The starting design is a 68-residue minibinder that has no well-defined position on its target, a GAD-related domain-containing protein from Agrococcus (the sequence may be a single domain of it). All structures and binding effects described here come from computation, not from experiment.

Target sequence: MLEIPDFAPHAPVDAATAAAYEGLVPEEVLELWERYGYGSFGDGFVRVVDPHAYEARIGNLLGKMIGDGRAVPIMVTALADVVLWEPDRGVTGLLLRQRRAVGLGSRPRTLLQLTAKHGRAHLARAFDWAPYPEAVARLGAPAYDEVLAHLPERADEPAPALEALARRAALPTVEALLDRQGPILH

Starting design: MEINLDMSEEEFIEEFKRIVKEAGLDLDDEKALYKFFYEKSKTEKNEKKRKLFRLMKYFIKVIIEYLR

Computed backbone of the complex, before any changes:
Amino acid sequence: MLEIPDFAPHAPVDAATAAAYEGLVPEEVLELWERYGYGSFGDGFVRVVDPHAYEARIGNLLGKMIGDGRAVPIMVTALADVVLWEPDRGVTGLLLRQRRAVGLGSRPRTLLQLTAKHGRAHLARAFDWAPYPEAVARLGAPAYDEVLAHLPERADEPAPALEALARRAALPTVEALLDRQGPILH
Amino acid sequence: MEINLDMSEEEFIEEFKRIVKEAGLDLDDEKALYKFFYEKSKTEKNEKKRKLFRLMKYFIKVIIEYLR
């Protein structure tokens, strides 16, 4: 059973979306949607998002970046990391600002359980969260549909400094980051 | 919920621990663990074992944190 004690709800997941993703995401994601819906946890850092809305904008870009196989975006962080379900690999954190992919567990519950057990320490290690507390102090906590991010001009720019981060709309920013980067090995 | 490993998550974690101990590696040395499993995933002849090593490489941080 999935437990997210600090979940802040945003909206229910509509029946059409849940039906469309049956068989495409693990049962645990369907349970997450039924119990909690779209919303946030980890002090607003991780957002459970609409996979249909994200796939409509970034599905083709994800295919180019990560290669064969279906990757379903199920969460996004306030630093514009994308959490993917990949049937052959498990749960992947795609850290766009660092051009890295990280394994988050074989099942979605692993991310949730480690976050509940270790709190911010887990999120800091998993997502390389170091700039986030200072970014929030400078820019304010981003809303559910916002991220703190920098949009690079070139694919080979280094990871952004704290001062370069700005408050931006989440989905268009994730799309722009994916569009401006080459493949990420994982 | 399993990612086609022919083992439970518990068996996977125990096998990770066994391999790390047999190799003389420190669970606190993520760079050494990554290098070890990366090299194993590239040199192992058995396809199922190659996949196992790729996943162990992929989940190093999560497994270590789970064990703490």

What does K61P, in the binder's third helix, do?

Prediction: The variant is more likely to bind, by the model, and becomes the current lead. It now has a defined pose, yet Pro61 makes no lasting contact with the target, so contacts don't explain the gain. Proline tends to bend helices and may act by reshaping this one.

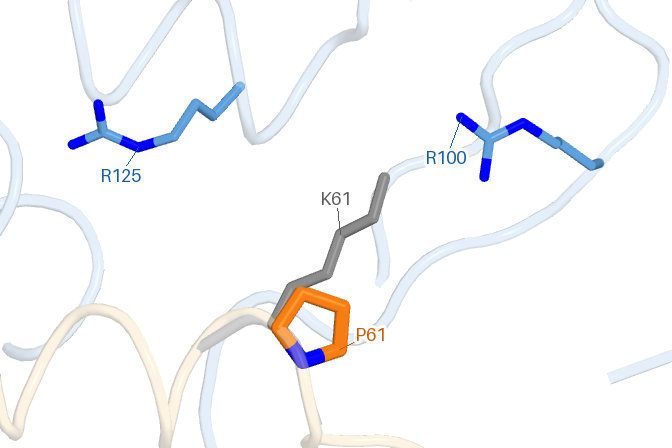
K61P near target Arg100 and Arg125, with the old side chain gray, the new one orange and target residues blue. In every panel, a dashed line is a polar contact in that particular model; only those that persist from model to model count as bonds in the text.

What happens with K51F and L55D, earlier in that helix?

Prediction: The pair is predicted to destabilize the complex greatly and is dropped. In the lead, Lys51 grazes target Asp88 and Leu55 rests against target Arg89; the variant has no reliable pose. Removing a positive charge and adding a negative one near Asp88 may be unfavorable, as may losing leucine's nonpolar surface.

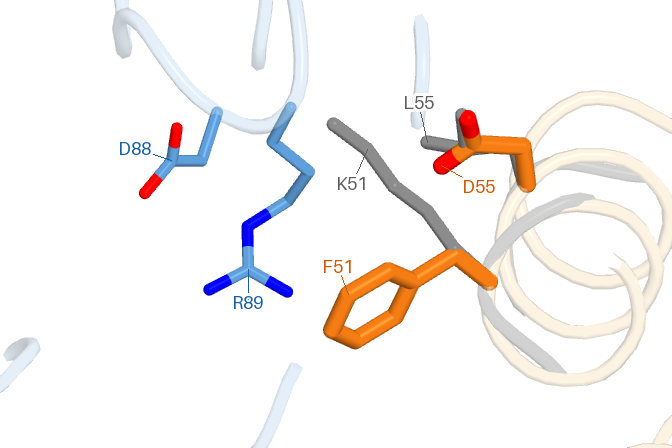
L55D and K51F, overlaid on the earlier pose, with target Asp88 and Arg89.

How does the third helix take Y58F and Y66L?

Prediction: This version is expected to be a stronger binder, and both substitutions stay. Phe58 gives up tyrosine's hydrogen bond to target Thr92, but lies against Thr92 and Ala101 while keeping Arg89, Val102, Gly103 and His186. Leu66 adds target Thr110 to the existing Leu114 contact, and binder Glu65 gains a hydrogen bond to target His118. Closer nonpolar packing may help, though neither substitution is tested alone.

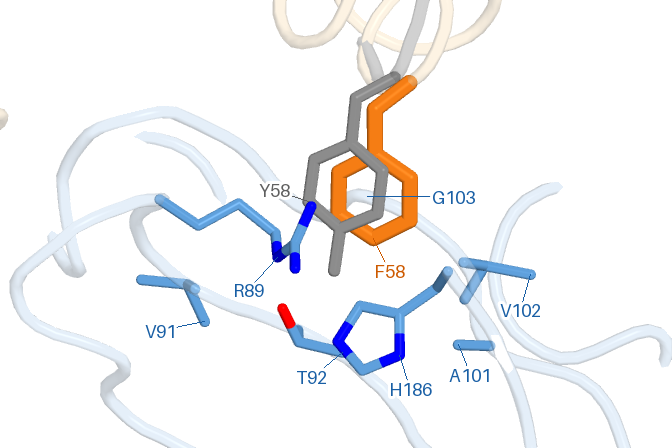
Y58F among target Arg89, Thr92, Ala101, Val102, Gly103 and His186.

What about F58L together with E65Y?

Prediction: The design is far less likely to bind, by the model, and the lead stands. Its pose becomes uncertain after changes at two well-connected positions. Leucine offers less surface than the Phe58 ring, and tyrosine cannot reproduce Glu65's salt bridge to target Arg125, part of a network that includes hydrogen bonds to His118 and His122. Either loss could be responsible.

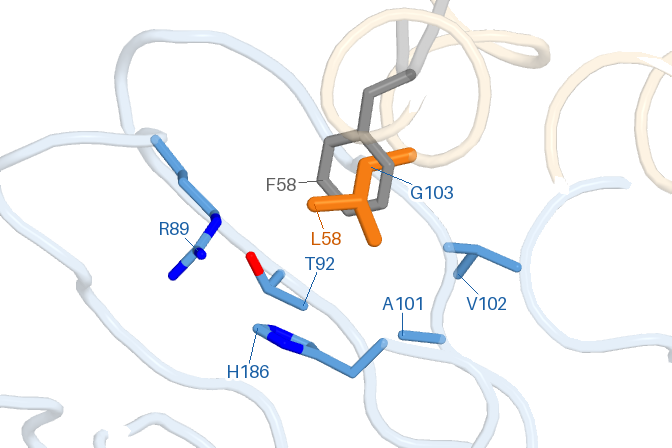
F58L with target Arg89, Thr92, Val102 and His186.

How do E2K, K51M and L55D fare?

Prediction: A much weaker binder is expected, so none is kept. Glu2, in the binder's opening loop, only brushes target Pro87, while Lys51 and Leu55 face Asp88 and Arg89. The variant cannot be placed with confidence. As in the second round, Asp55 arrives while Lys51's charge disappears, which casts suspicion on both changes without separating them.

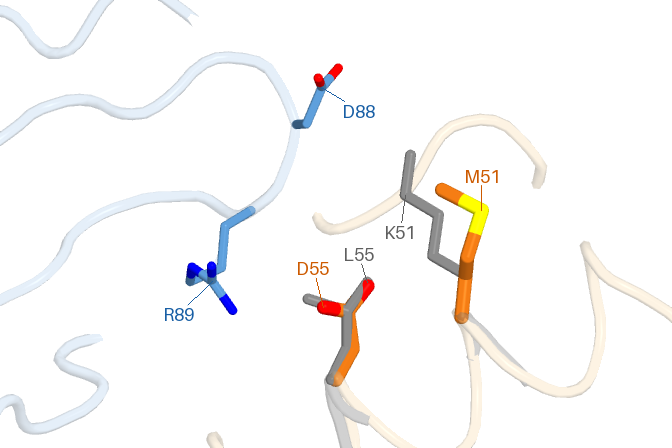
L55D and K51M, overlaid on the earlier pose, beside target Asp88 and Arg89.

What comes of pairing K51R with F58Y?

Prediction: The complex is predicted to be about as stable as before, and the lead is unchanged. Arg51 turns a glancing contact into a hydrogen bond with the backbone of target Asp88. Tyr58 recovers the hydrogen bond to Thr92 but loses the ring's packing there and at Ala101. The site seems to accept either aromatic residue, although opposing effects could be cancelling.

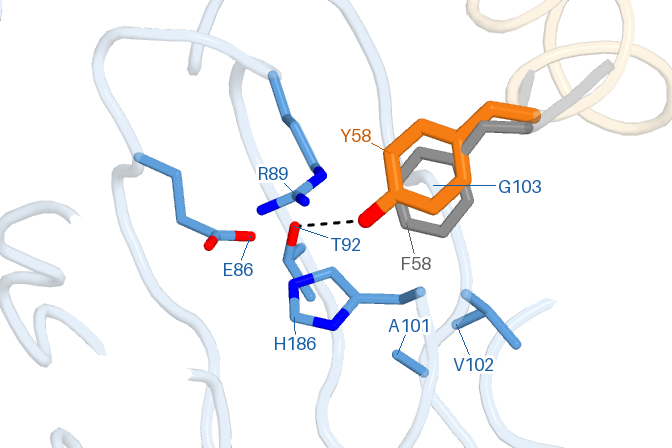
F58Y with target Arg89, Thr92, Ala101, Val102 and His186.

What does I3W do in the opening loop?

Prediction: The design is about equally likely to bind, by the model, and the substitution is set aside. Ile3 skims target Pro87 and Ser106, whereas the larger Trp3 settles against Ser106. Binder Met1 also gains hydrogen bonds to target Gly23, Val25 and Trp85. Extra contacts at a potentially flexible chain end evidently need not add up to a benefit.

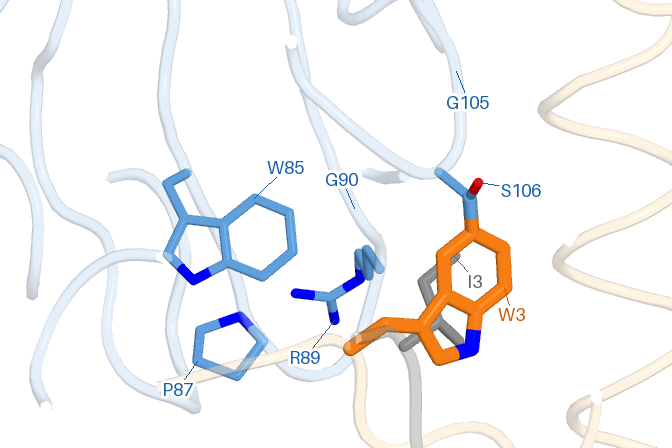
I3W near target Trp85, Pro87 and Ser106.

And I3W combined with L5P and D6E?

Prediction: Together they are predicted to stabilize the complex, and all three enter the lead. Trp3 now only grazes target Asp88, and positions 5 and 6 have no persistent target contact before or after. Elsewhere, binder Glu9 comes against target Thr110, and Lys51 hydrogen-bonds to the Asp88 backbone. Since I3W alone was neutral, its companions appear to matter, perhaps because proline stiffens the loop.

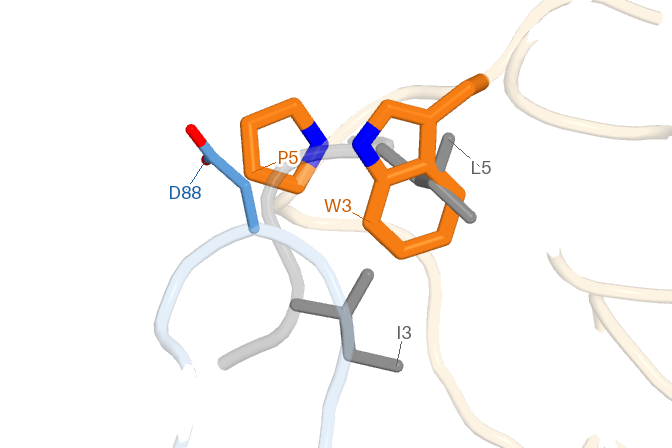
I3W and L5P near target Asp88, with the old binder overlaid on the new pose.

What follows from E9M, E65W and L66R?

Prediction: This variant is expected to be a far weaker binder and is discarded. No dependable pose remains. In the lead, Glu9 on the first helix hydrogen-bonds to target Ser106 and Thr110, which methionine is poorly equipped to do. Trp65 removes the charge that pairs with Arg125, and Arg66 puts a charge where leucine meets Thr110 and Leu114. Any of these could contribute.

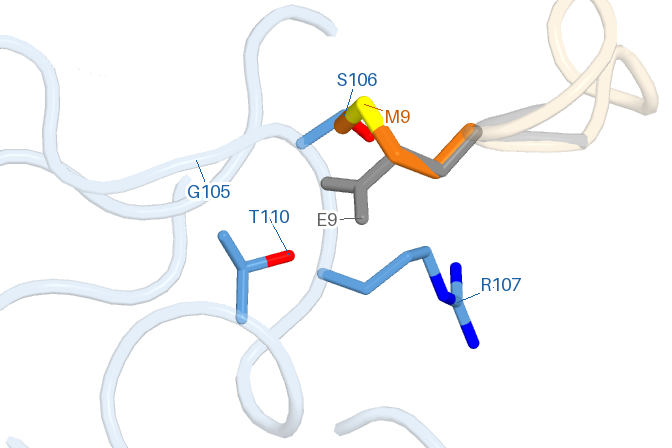
E9M, overlaid on the earlier pose, with target Ser106, Arg107 and Thr110.

How does L55F behave on its own?

Prediction: It is predicted to destabilize the complex, so Leu55 stays. Phenylalanine still lies against target Arg89, but the neighboring contacts shift. Binder Lys51 trades its hydrogen bond to the Asp88 backbone for a salt bridge with that residue, and binder Phe59 loses contact with target Ser106. The ring may be too bulky for the helix to sit as it did.

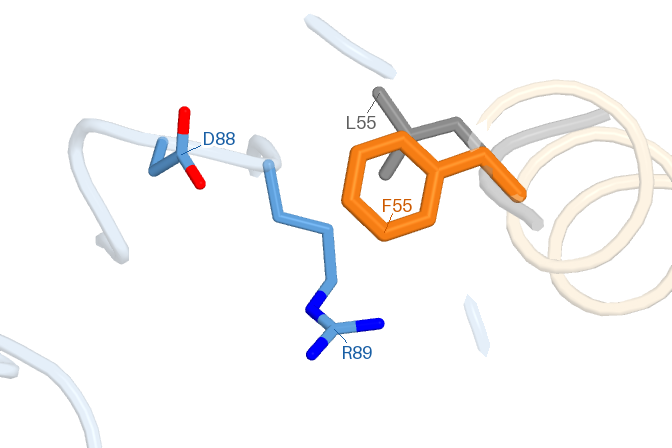
L55F beside target Asp88 and Arg89.

What is the effect of E9R with F58H?

Prediction: Binding becomes much less likely, by the model, and neither is retained. The variant has no settled position on the target. Arg9 reverses the charge at a residue that hydrogen-bonds to Ser106 and Thr110, close to target Arg107 and Arg109. His58 is smaller and more polar than phenylalanine or tyrosine, and may cover the patch around Val102 less well.

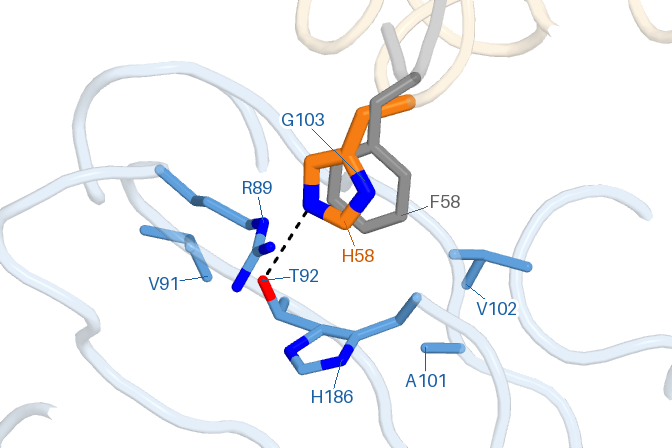
F58H with target Arg89, Thr92, Val102 and His186.

What do I19V, in the first helix, and R68Q, at the chain's end, change?

Prediction: The result is expected to be a stronger binder and becomes the current lead. Position 19 stays off the interface with either residue. Arg68 had no stable target contact, and Gln68 just reaches target Lys117. These contacts explain little, though shedding a positive charge near Lys117 and Arg125 could reduce repulsion.

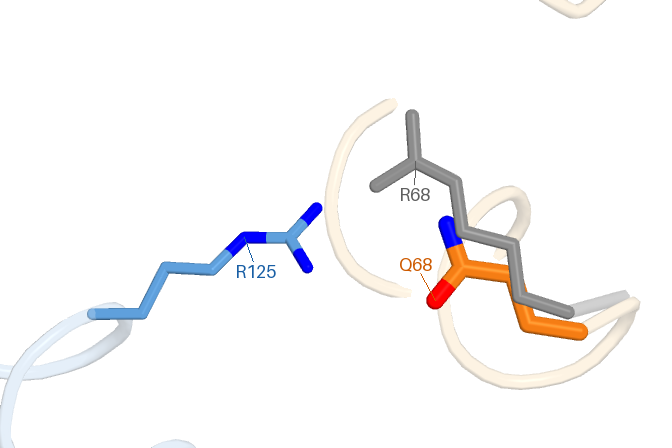
R68Q near target Arg125.

Where do E65M and Q68R take the design?

Prediction: They are predicted to destabilize the complex severely, and the lead keeps Glu65 and Gln68. Met65 still contacts target Leu114, His118, His122 and Arg125, but the hydrogen bonds to the histidines and the salt bridge are gone. Arg68 sits near the like-charged Arg125. Because earlier leads carried Arg68, losing glutamate is the likelier main cause, suggesting that filling this space is not enough.

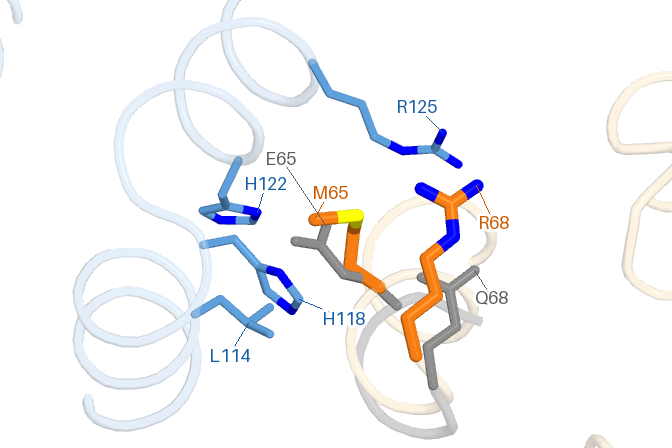
E65M and Q68R with target Leu114, His118, His122 and Arg125.

How do Y34K, S41A and L55V play out?

Prediction: The model makes this design more likely to bind, and all three carry forward. Positions 34 and 41, in the second helix, remain out of contact with the target. Val55 touches target Arg89 more lightly than leucine did, while binder Trp3 gains packing and hydrogen bonds with Asp88. A benefit from less bulk at 55 would fit the L55F result, but the second-helix changes could also act through the fold.

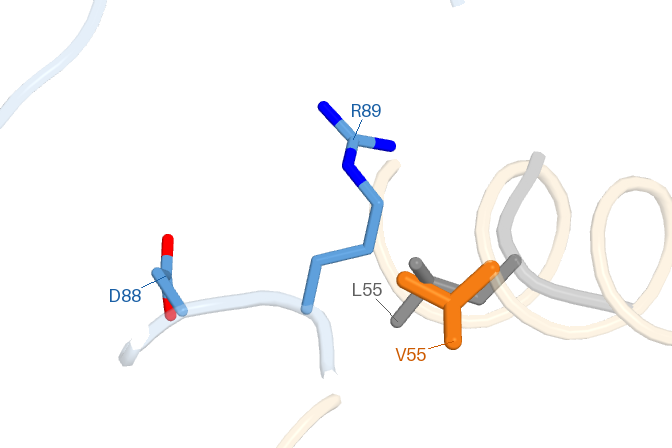
L55V beside target Asp88 and Arg89.

What happens with E9D, F59L and E65H?

Prediction: A far weaker binder is expected, and the set is rejected. The pose is again uncertain. The shorter Asp9 may not reach target Thr110, and His65 lacks the negative charge for Arg125. Leu59 replaces a ring that lay across target Arg89, Gly90, Gly103, Gly105 and Ser106 with a smaller nonpolar group. Their separate effects are unknown.

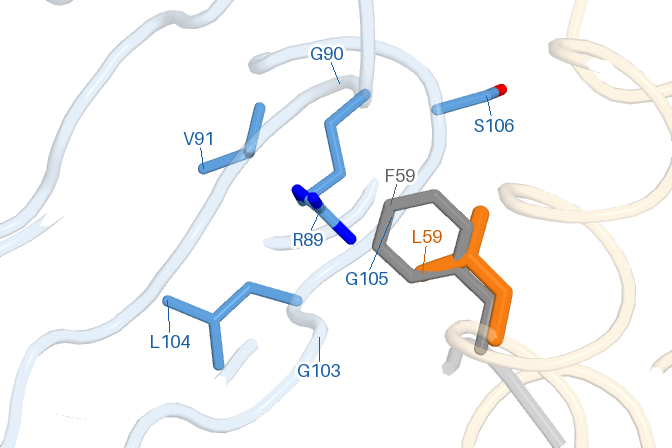
F59L with target Arg89, Gly90, Gly103, Gly105 and Ser106.

What do F59Q and V62T do in the third helix?

Prediction: The pair is predicted to stabilize the complex, and both are kept. Where Phe59 offered only packing, Gln59 hydrogen-bonds to the backbone of target Arg89, Val91, Leu104 and Gly105. Thr62 preserves valine's contact with Leu104, and its hydroxyl adds hydrogen bonds to the Gly103 backbone and Arg125. These strands seem to expose backbone groups that welcome polar partners. Meanwhile, binder Trp3 moves from Asp88 to Pro87 and Ser106, and Pro5 meets target Trp85.

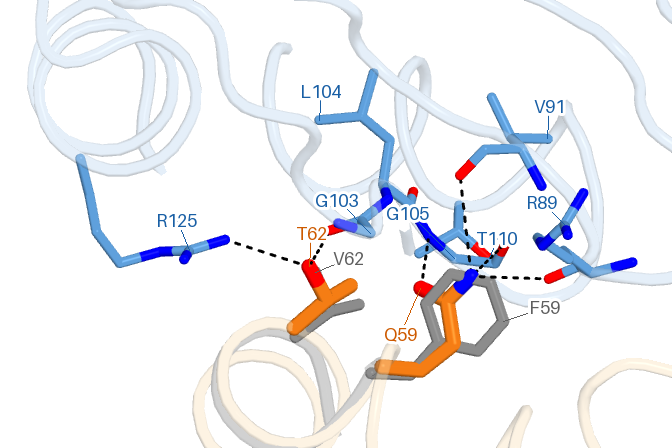
F59Q and V62T with target Arg89, Val91, Gly103, Leu104, Gly105 and Arg125.

That last design is the best overall. It has a confidently modelled interface and is expected to be a far stronger binder than the starting design.

Final design: MEWNPEMSEEEFIEEFKRVVKEAGLDLDDEKALKKFFYEKAKTEKNEKKRKLFRVMKFQIPTIIELLQ

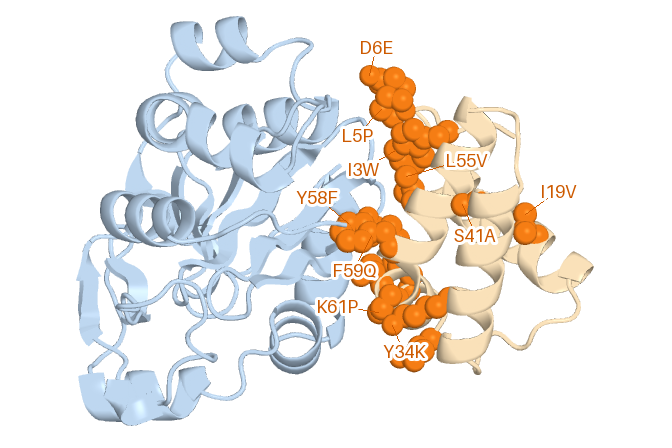
The final complex, with the target pale blue, the binder pale orange and side chains that differ from the start as orange spheres.

The predictions favor a binder whose third helix carries most of the interface. It needs a phenylalanine or tyrosine ring at 58 for the patch around target Val102, Gln59 and Thr62 to hydrogen-bond with the strands' backbone, and Glu65 to engage His118, His122 and Arg125. Around these, they favor lysine or arginine at 51 facing Asp88, a modest nonpolar residue at 55 against Arg89, and Leu66 against Thr110 and Leu114. Glu9 adds a hydrogen bond to Thr110, with Trp3, Pro5 and Phe12 covering the nearby target loops. Pro61 is worth keeping despite its lack of contacts.

The predictions argue against phenylalanine at 55. With less certainty, since these changes came in combinations, they also disfavor replacing Glu65 or Glu9, leucine or histidine at 58, aspartate at 55, and arginine at 66 or 68, near the target's own positive charges.